# Designing a minibinder against a RelE/ParE family toxin

The target is a bacterial type II toxin-antitoxin system RelE/ParE family toxin.

Target sequence: MKIMDGQTDVSSLADLGSVAVRLLCSGDFTALATQFGYALAYDRDPAVAIREELALSLSDLGASTLGPPPDQLPSVSYFEPNDTRLFALVEQYIPTDRTGHVLLELIVSSQGADKHVVLEQISAAA

Starting binder: LLQRIFQEIREIAARNPKTFGAYRADSKRILALPREARKLQPNGLSAEYAELIVAFREFRERFMLQ

Computed backbone of the complex, before any changes:
């Protein structure tokens, strides 16, 4: 997803994180993949890759389902100057039907004059 | 402490696991160690952390495309 220069503030990025979290929680992997892509899809269909990674993460936690989207906004952190083009990280811990959480991470990257938001990782978090 | 965590992540990310079980174990360690490092740096993300994200992308790519 390409974003405008005026959309890199904390509030704008947190709102994008909330959209991604709602799509994951509703199981709309196609919409999540269409809007954000998936950095770790490689040769796979991004929607399939997201679904499989969520399933593996839930299995690692001994959980079956994600809970509802949290009331808290996603956190936004900015990278110090670096050579990787990584600009910002958006994170949200999502409750499960067990004691563990699934962590959703978005990365904002610079590509020339533009910024792009991508789904980076879905993982088990204690 | 932070430098030791980053060095361990780099060492694991340089591996080339041949089975899904070994890959999954290494992947879980790579994901857990940066989270501990973030607790030690509450403001901003270091350039070293950005490099670890790239290293993990490359580690996973090597496994998925072999």
């Amino acid at each position: 997803m390409k974003i405008m220069d005026g959309q890199t503030d904390v509030s704008s990025l947190a709102d994008l994180g909330s959209v991604a979290v709602r799509l994951l929680c509703s199981g709309d992997f196609t919409a999540l993949a269409t809007q954000f892509g998936y950095a770790l899809a490689y040769d796979r269909d991004p929607a399939v890759a997201i679904r499989e990674e969520l399933a593996l993460s839930l299995s690692d936690l001994g959980a079956s389902t994600l809970g509802p989207p949290p009331d808290q906004l996603p956190s936004v952190s900015y990278f110090e100057p670096n050579d990787t083009r990584l600009f910002a990280l958006v994170e949200q811990y999502i409750p499960t039907d067990r004691t563990g959480h699934v962590l959703l991470e978005l990365i904002v990257s610079s590509q020339g004059a533009d910024k792009h938001v991508v789904l980076e990782q879905i993982s088990a978090a204690a | 402490l932070l430098q030791r965590i980053f060095q361990e992540i780099r060492e694991i990310a340089a591996r080339n696991p041949k089975t899904f079980g070994a890959y999954r174990a290494d992947s879980k360690r790579i994901l857990a160690l940066p989270r501990e490092a973030r607790k030690l740096q509450p403001n901003g993300l270091s350039a070293e952390y950005a490099e670890l994200i790239v290293a993990f992308r490359e580690f996973r790519e090597r496994f998925m495309l072999q």

All structures and binding outcomes here are computer predictions, not measurements.

## L to S at position 1, R to K at 60, M to E at 64

Q: Are these swaps expected to increase affinity?

A: Yes, an increase is expected, and this mutant becomes the best design so far. On helix 3, E64 still rests against target Y42 and adds a salt bridge to target R44, a plausible gain despite the target's nearby D43. K60 keeps arginine's contacts, and position 1 has no steady partner either way.

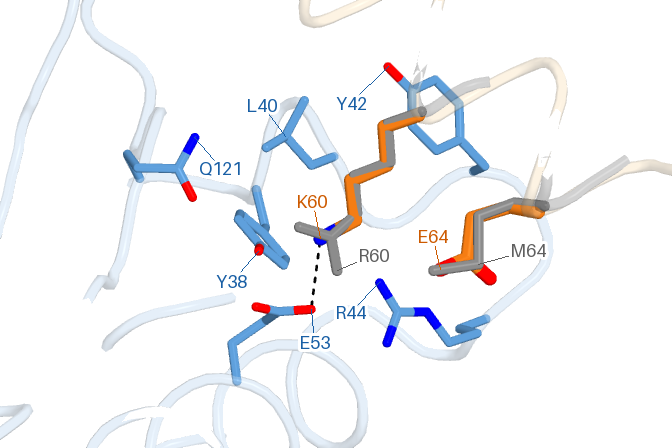
R to K at 60 and M to E at 64 (old gray, new orange), near target Y42, R44 and E53 (blue). In every panel, a dashed line is a polar contact in that particular model; the discussion ignores those that don't recur across predictions.

## S to A at position 27, E to Q at 36

Q: Should these helix 2 swaps go into affinity maturation?

A: Yes, they seem to boost predicted binding, and both are kept. Neither position steadily touches the target before or after, so contacts do not explain the gain. Alanine may stabilize the helix.

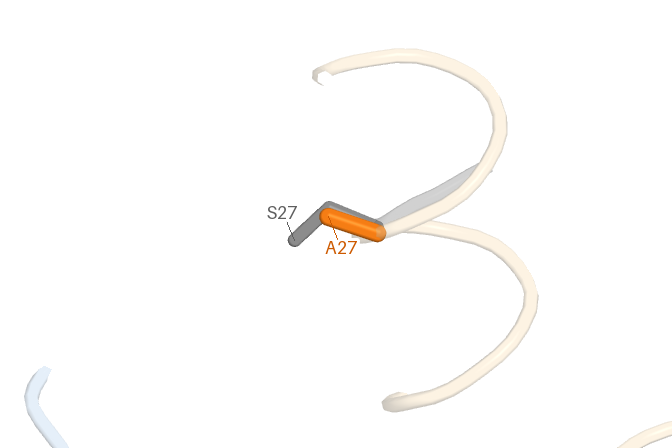
S to A at 27, with no target residue close enough to draw.

## Y to W at position 49, K to R at 60

Q: Is complex formation favoured or disfavoured by these helix 3 swaps?

A: Neither; predicted formation is about the same, and the mutant is set aside. W49 lies against target F79 as tyrosine does, and R60 retains the salt bridge to target E53. Both swaps preserve the existing chemistry.

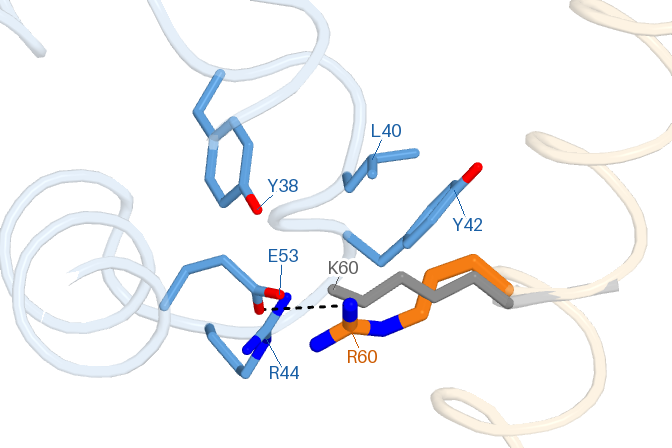
K to R at 60, near target L40, Y42 and E53.

## F to L at position 20, R to I at 57, K to F at 60

Q: Is this mutant expected to bind more tightly?

A: No, a large decrease is expected, and it is dropped. On helix 2, L20 loses phenylalanine's contact with target L56. On helix 3, I57 and F60 give up salt bridges to target E120 and E53, respectively. Removing positive charges from this acidic surface probably contributes.

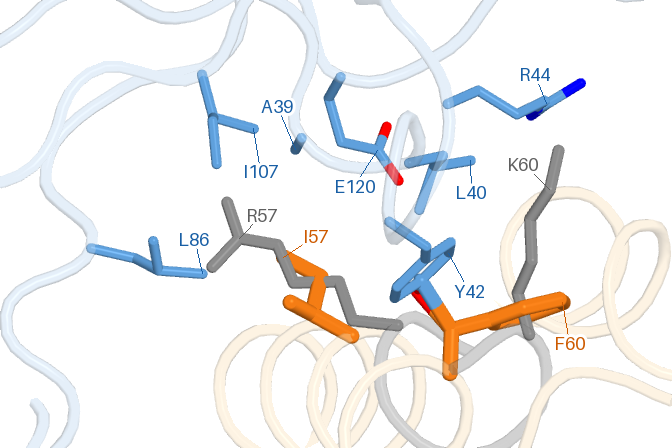
R to I at 57 and K to F at 60, near target L40, Y42 and E120.

## R to Y at position 38, A to S at 47, F to K at 56

Q: Should these swaps be carried forward?

A: No, they seem to undermine predicted binding severely. On helix 2, Y38 loses arginine's salt bridge to target E91 and hydrogen bond to target S77. K56 trades packing against target L40 for polar bonds to target E120 and Q121, while S47 stays against target N82. The new bonds apparently cannot offset the losses.

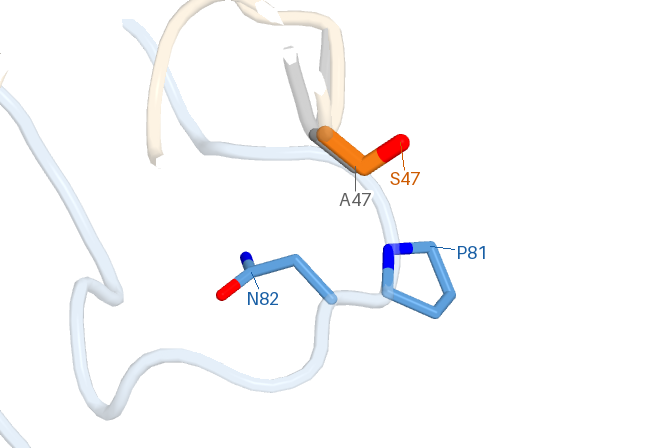
A to S at 47, near target P81 and N82.

## Y to I at position 49, L to A at 65

Q: Do these helix 3 swaps favour or disfavour the complex?

A: Neither, by prediction, so they are not kept. I49 only grazes target F79, and A65 loses leucine's contact with target D43. These contacts may be dispensable, or offset by a new hydrogen bond from binder N43 to target E80.

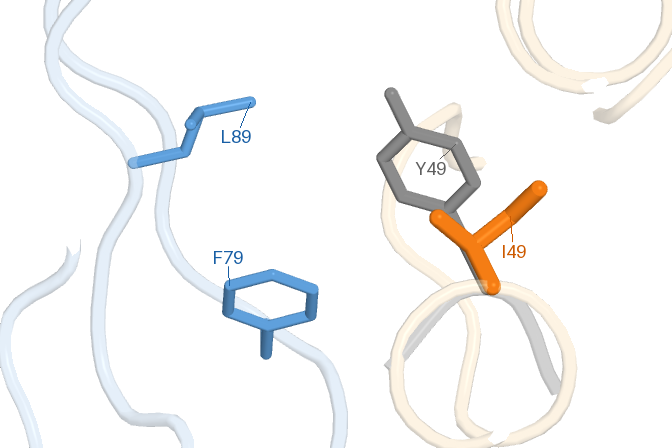
Y to I at 49, near target F79 and L89.

## I to L at position 12, P to F at 34

Q: Are these swaps expected to raise affinity?

A: Yes, a large increase is expected, making this the best design so far. Neither position has a steady target contact before or after. Nearby, binder R35 gains packing against target Y93 and A125, and binder R38 against target L89, though each loses a hydrogen bond. Removing proline may let helix 2 settle better, but the helix 1 swap at 12 could also contribute.

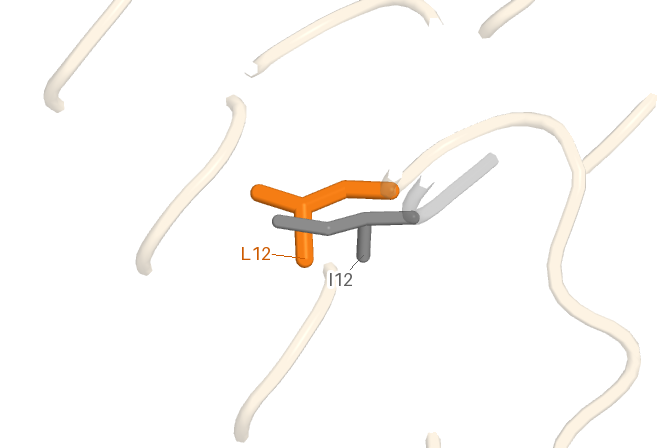
I to L at 12, with no target residue close enough to draw.

## R to K at position 24, A to R at 50

Q: Does this pair belong in affinity maturation?

A: No, predicted binding falls sharply. On helix 2, K24 keeps the salt bridge to target E53 but loses target D60 and L56. R50 adds a hydrogen bond to target T84, yet its helix 3 neighbours A47 and V54 lose their packing. Lysine may be too short, arginine too bulky, or both.

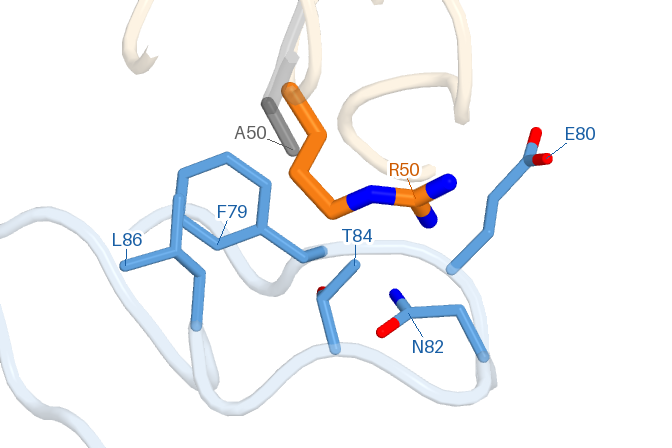
A to R at 50, near target F79, N82, T84 and L86.

## R to A at position 24, R to V at 57, E to R at 64

Q: Is complex formation favoured or disfavoured in this mutant?

A: Disfavoured, by prediction, and it is dropped. A24 loses salt bridges to target E53 and D60, and V57 loses one to target E120. R64 puts a positive charge beside target R44. Each swap plausibly spoils the charge match.

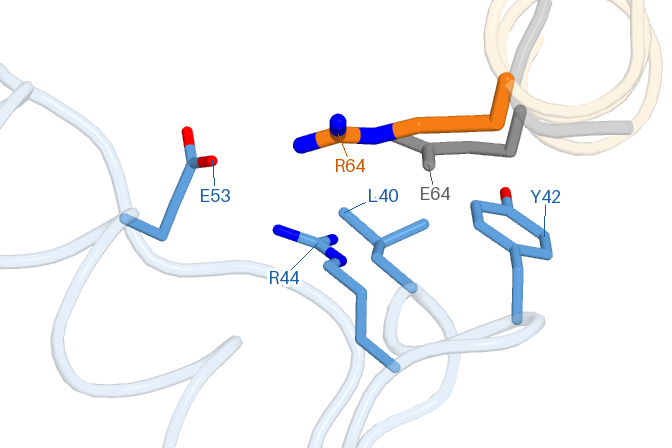
E to R at 64, near target Y42 and R44.

## Y to Q at position 49, E to Y at 64

Q: Is higher affinity expected from these swaps?

A: No, little change is expected, and neither is kept. Q49 lets go of target F79. Y64 loses the salt bridge but lies against target L40, Y42 and R44, so its ring may compensate through packing.

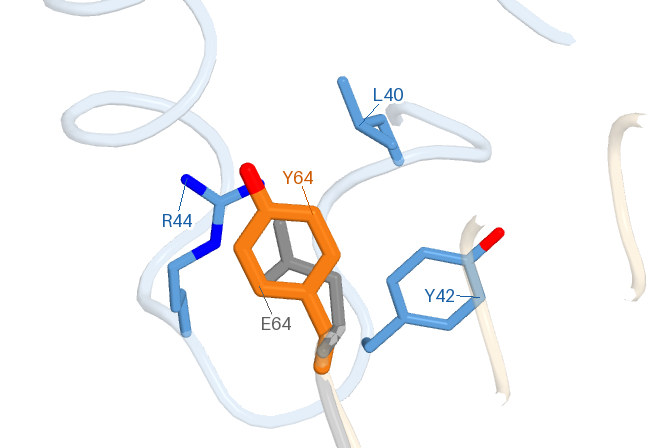
E to Y at 64, near target L40, Y42 and R44.

## E to R at position 8, L to K at 31, R to L at 38

Q: Should this mutant advance?

A: No, it seems to weaken predicted binding. L38 loses arginine's salt bridges to target E91 and E105, which may outweigh the new one from K31 to target E53. Position 8, on helix 1, has no steady partner either way.

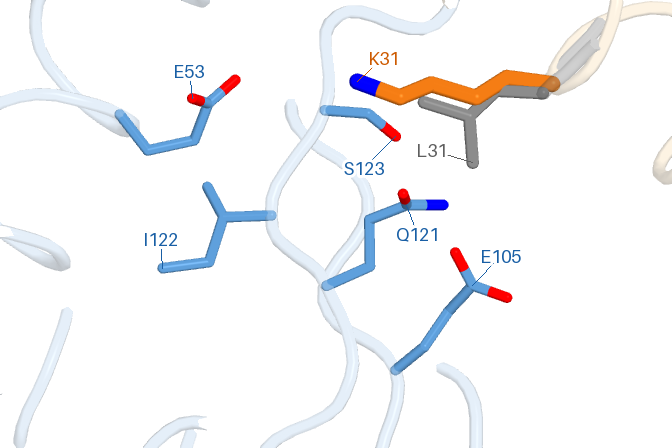
L to K at 31, near target E53, Q121 and S123.

## R to F at position 24, L to E at 45

Q: Does this pair favour or disfavour the complex?

A: It is predicted to disfavour it and is dropped. F24 touches target D60 but cannot form arginine's salt bridges. In the binder's loop, E45 keeps the backbone hydrogen bonds and adds a bond to target S77, but loses hydrophobic contact with target L89. Either loss could matter.

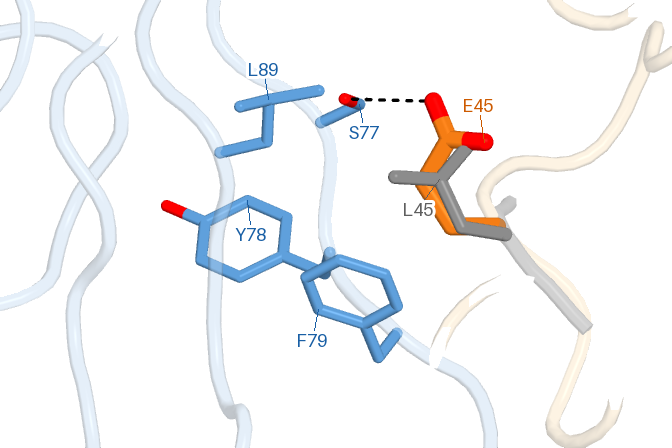
L to E at 45, near target S77, F79 and L89.

## R to A at position 35, R to P at 57

Q: Are these swaps expected to strengthen binding?

A: No, a large decrease is expected, and both are discarded. The mutant cannot be placed reliably on the target, so its contacts are unknown. Alanine probably forfeits R35's packing against target Y93, L103 and A125. Proline cannot replace R57's salt bridge to target E120 and may distort helix 3.

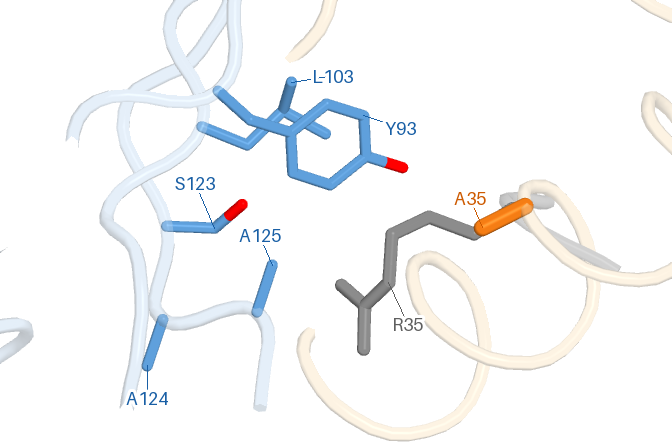
R to A at 35, overlaid on the earlier design's pose, near target Y93, L103 and A125.

## K to I at position 28, I to M at 53

Q: Should these swaps enter affinity maturation?

A: They are optional; predicted binding seems unaffected, and they are left out. On helix 2, I28 loses the salt bridge to target D60. On helix 3, M53 keeps target L86 and also reaches target F79 and I107. The effects may cancel.

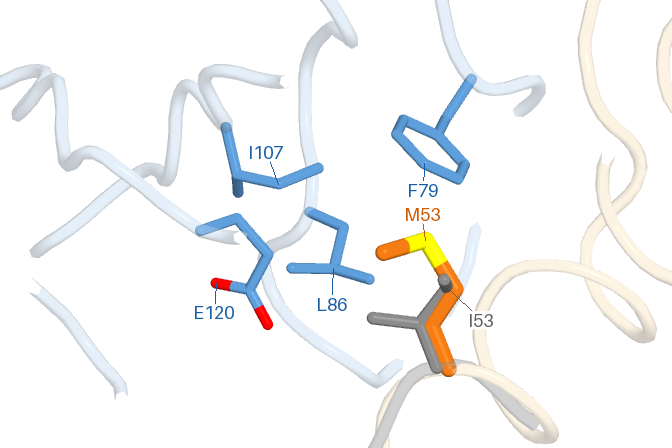
I to M at 53, near target F79, L86 and I107.

## L to F at position 45, E to Q at 51

Q: Is complex formation favoured or disfavoured by this pair?

A: Neither, by prediction, and the best design so far stands. F45 preserves leucine's packing against target S77, F79 and L89, suggesting room for a larger hydrophobic group. On helix 3, Q51 makes fuller contact with target T84.

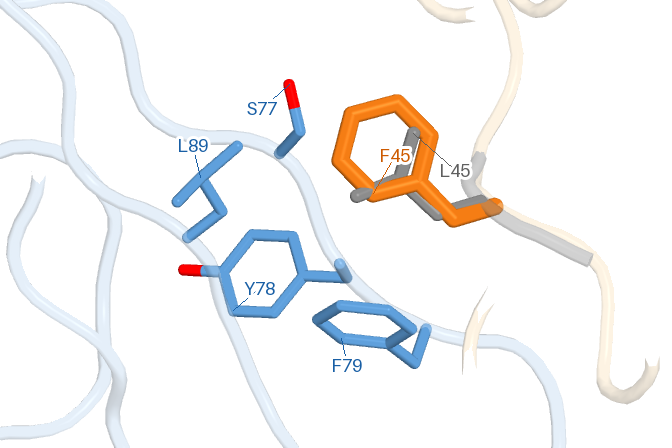
L to F at 45, near target S77, F79 and L89.

## L to R at position 31, Y to I at 49

Q: Is this mutant expected to gain affinity?

A: No, a decrease is expected, and it is dropped. R31 adds contact with target S123, but binder R35 and R38 lose hydrophobic packing, and I49 only brushes target F79. Since I49 appears in an earlier neutral mutant, R31 is the likelier cause, though it is not tested alone.

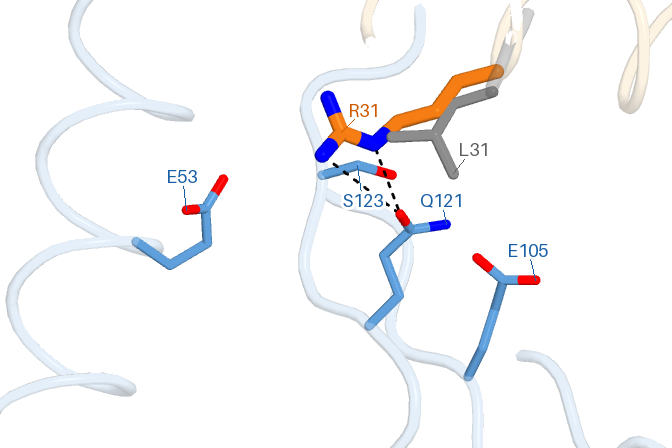
L to R at 31, near target Q121 and S123.

## What this target wants from a binder

The best design overall comes from the seventh mutant and carries S1, L12, A27, F34, Q36, K60 and E64. It is predicted to bind far better than the start.

Final binder: SLQRIFQEIRELAARNPKTFGAYRADAKRILALFRQARKLQPNGLSAEYAELIVAFREFKERFELQ

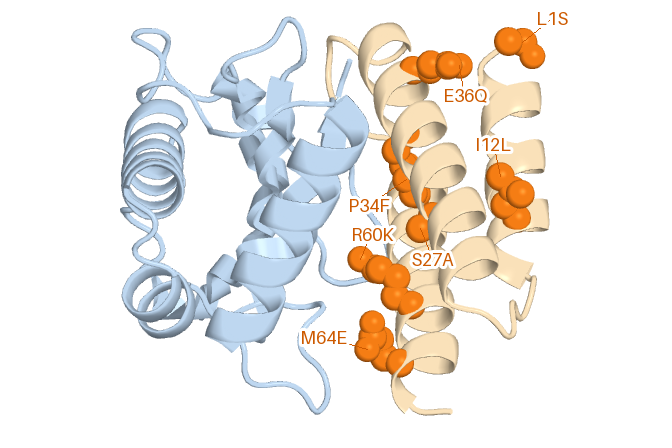
The final complex, with the target pale blue, the binder pale orange and changed side chains as orange spheres.

The predictions favour positive binder residues facing the target's acids: R24 with E53 and D60, R38 with E91 and E105, and R57 and K60 with E120. Binder position 64, beside target R44, suits glutamate and tolerates tyrosine.

For packing, they favour binder R35 against target Y93 and L103, and a small A50 against target F79 and L86. Leucine or phenylalanine fits binder position 45, whose backbone bonds to target Y78 and E80, while position 49 appears permissive. Away from direct contact, they favour L12 with F34, and A27 with Q36.

They disfavour mutants that replace those arginines, add charge at 31 or 45, enlarge 50, or put proline at 57 or arginine at 64. Because every mutant combines swaps, these individual preferences remain inferences.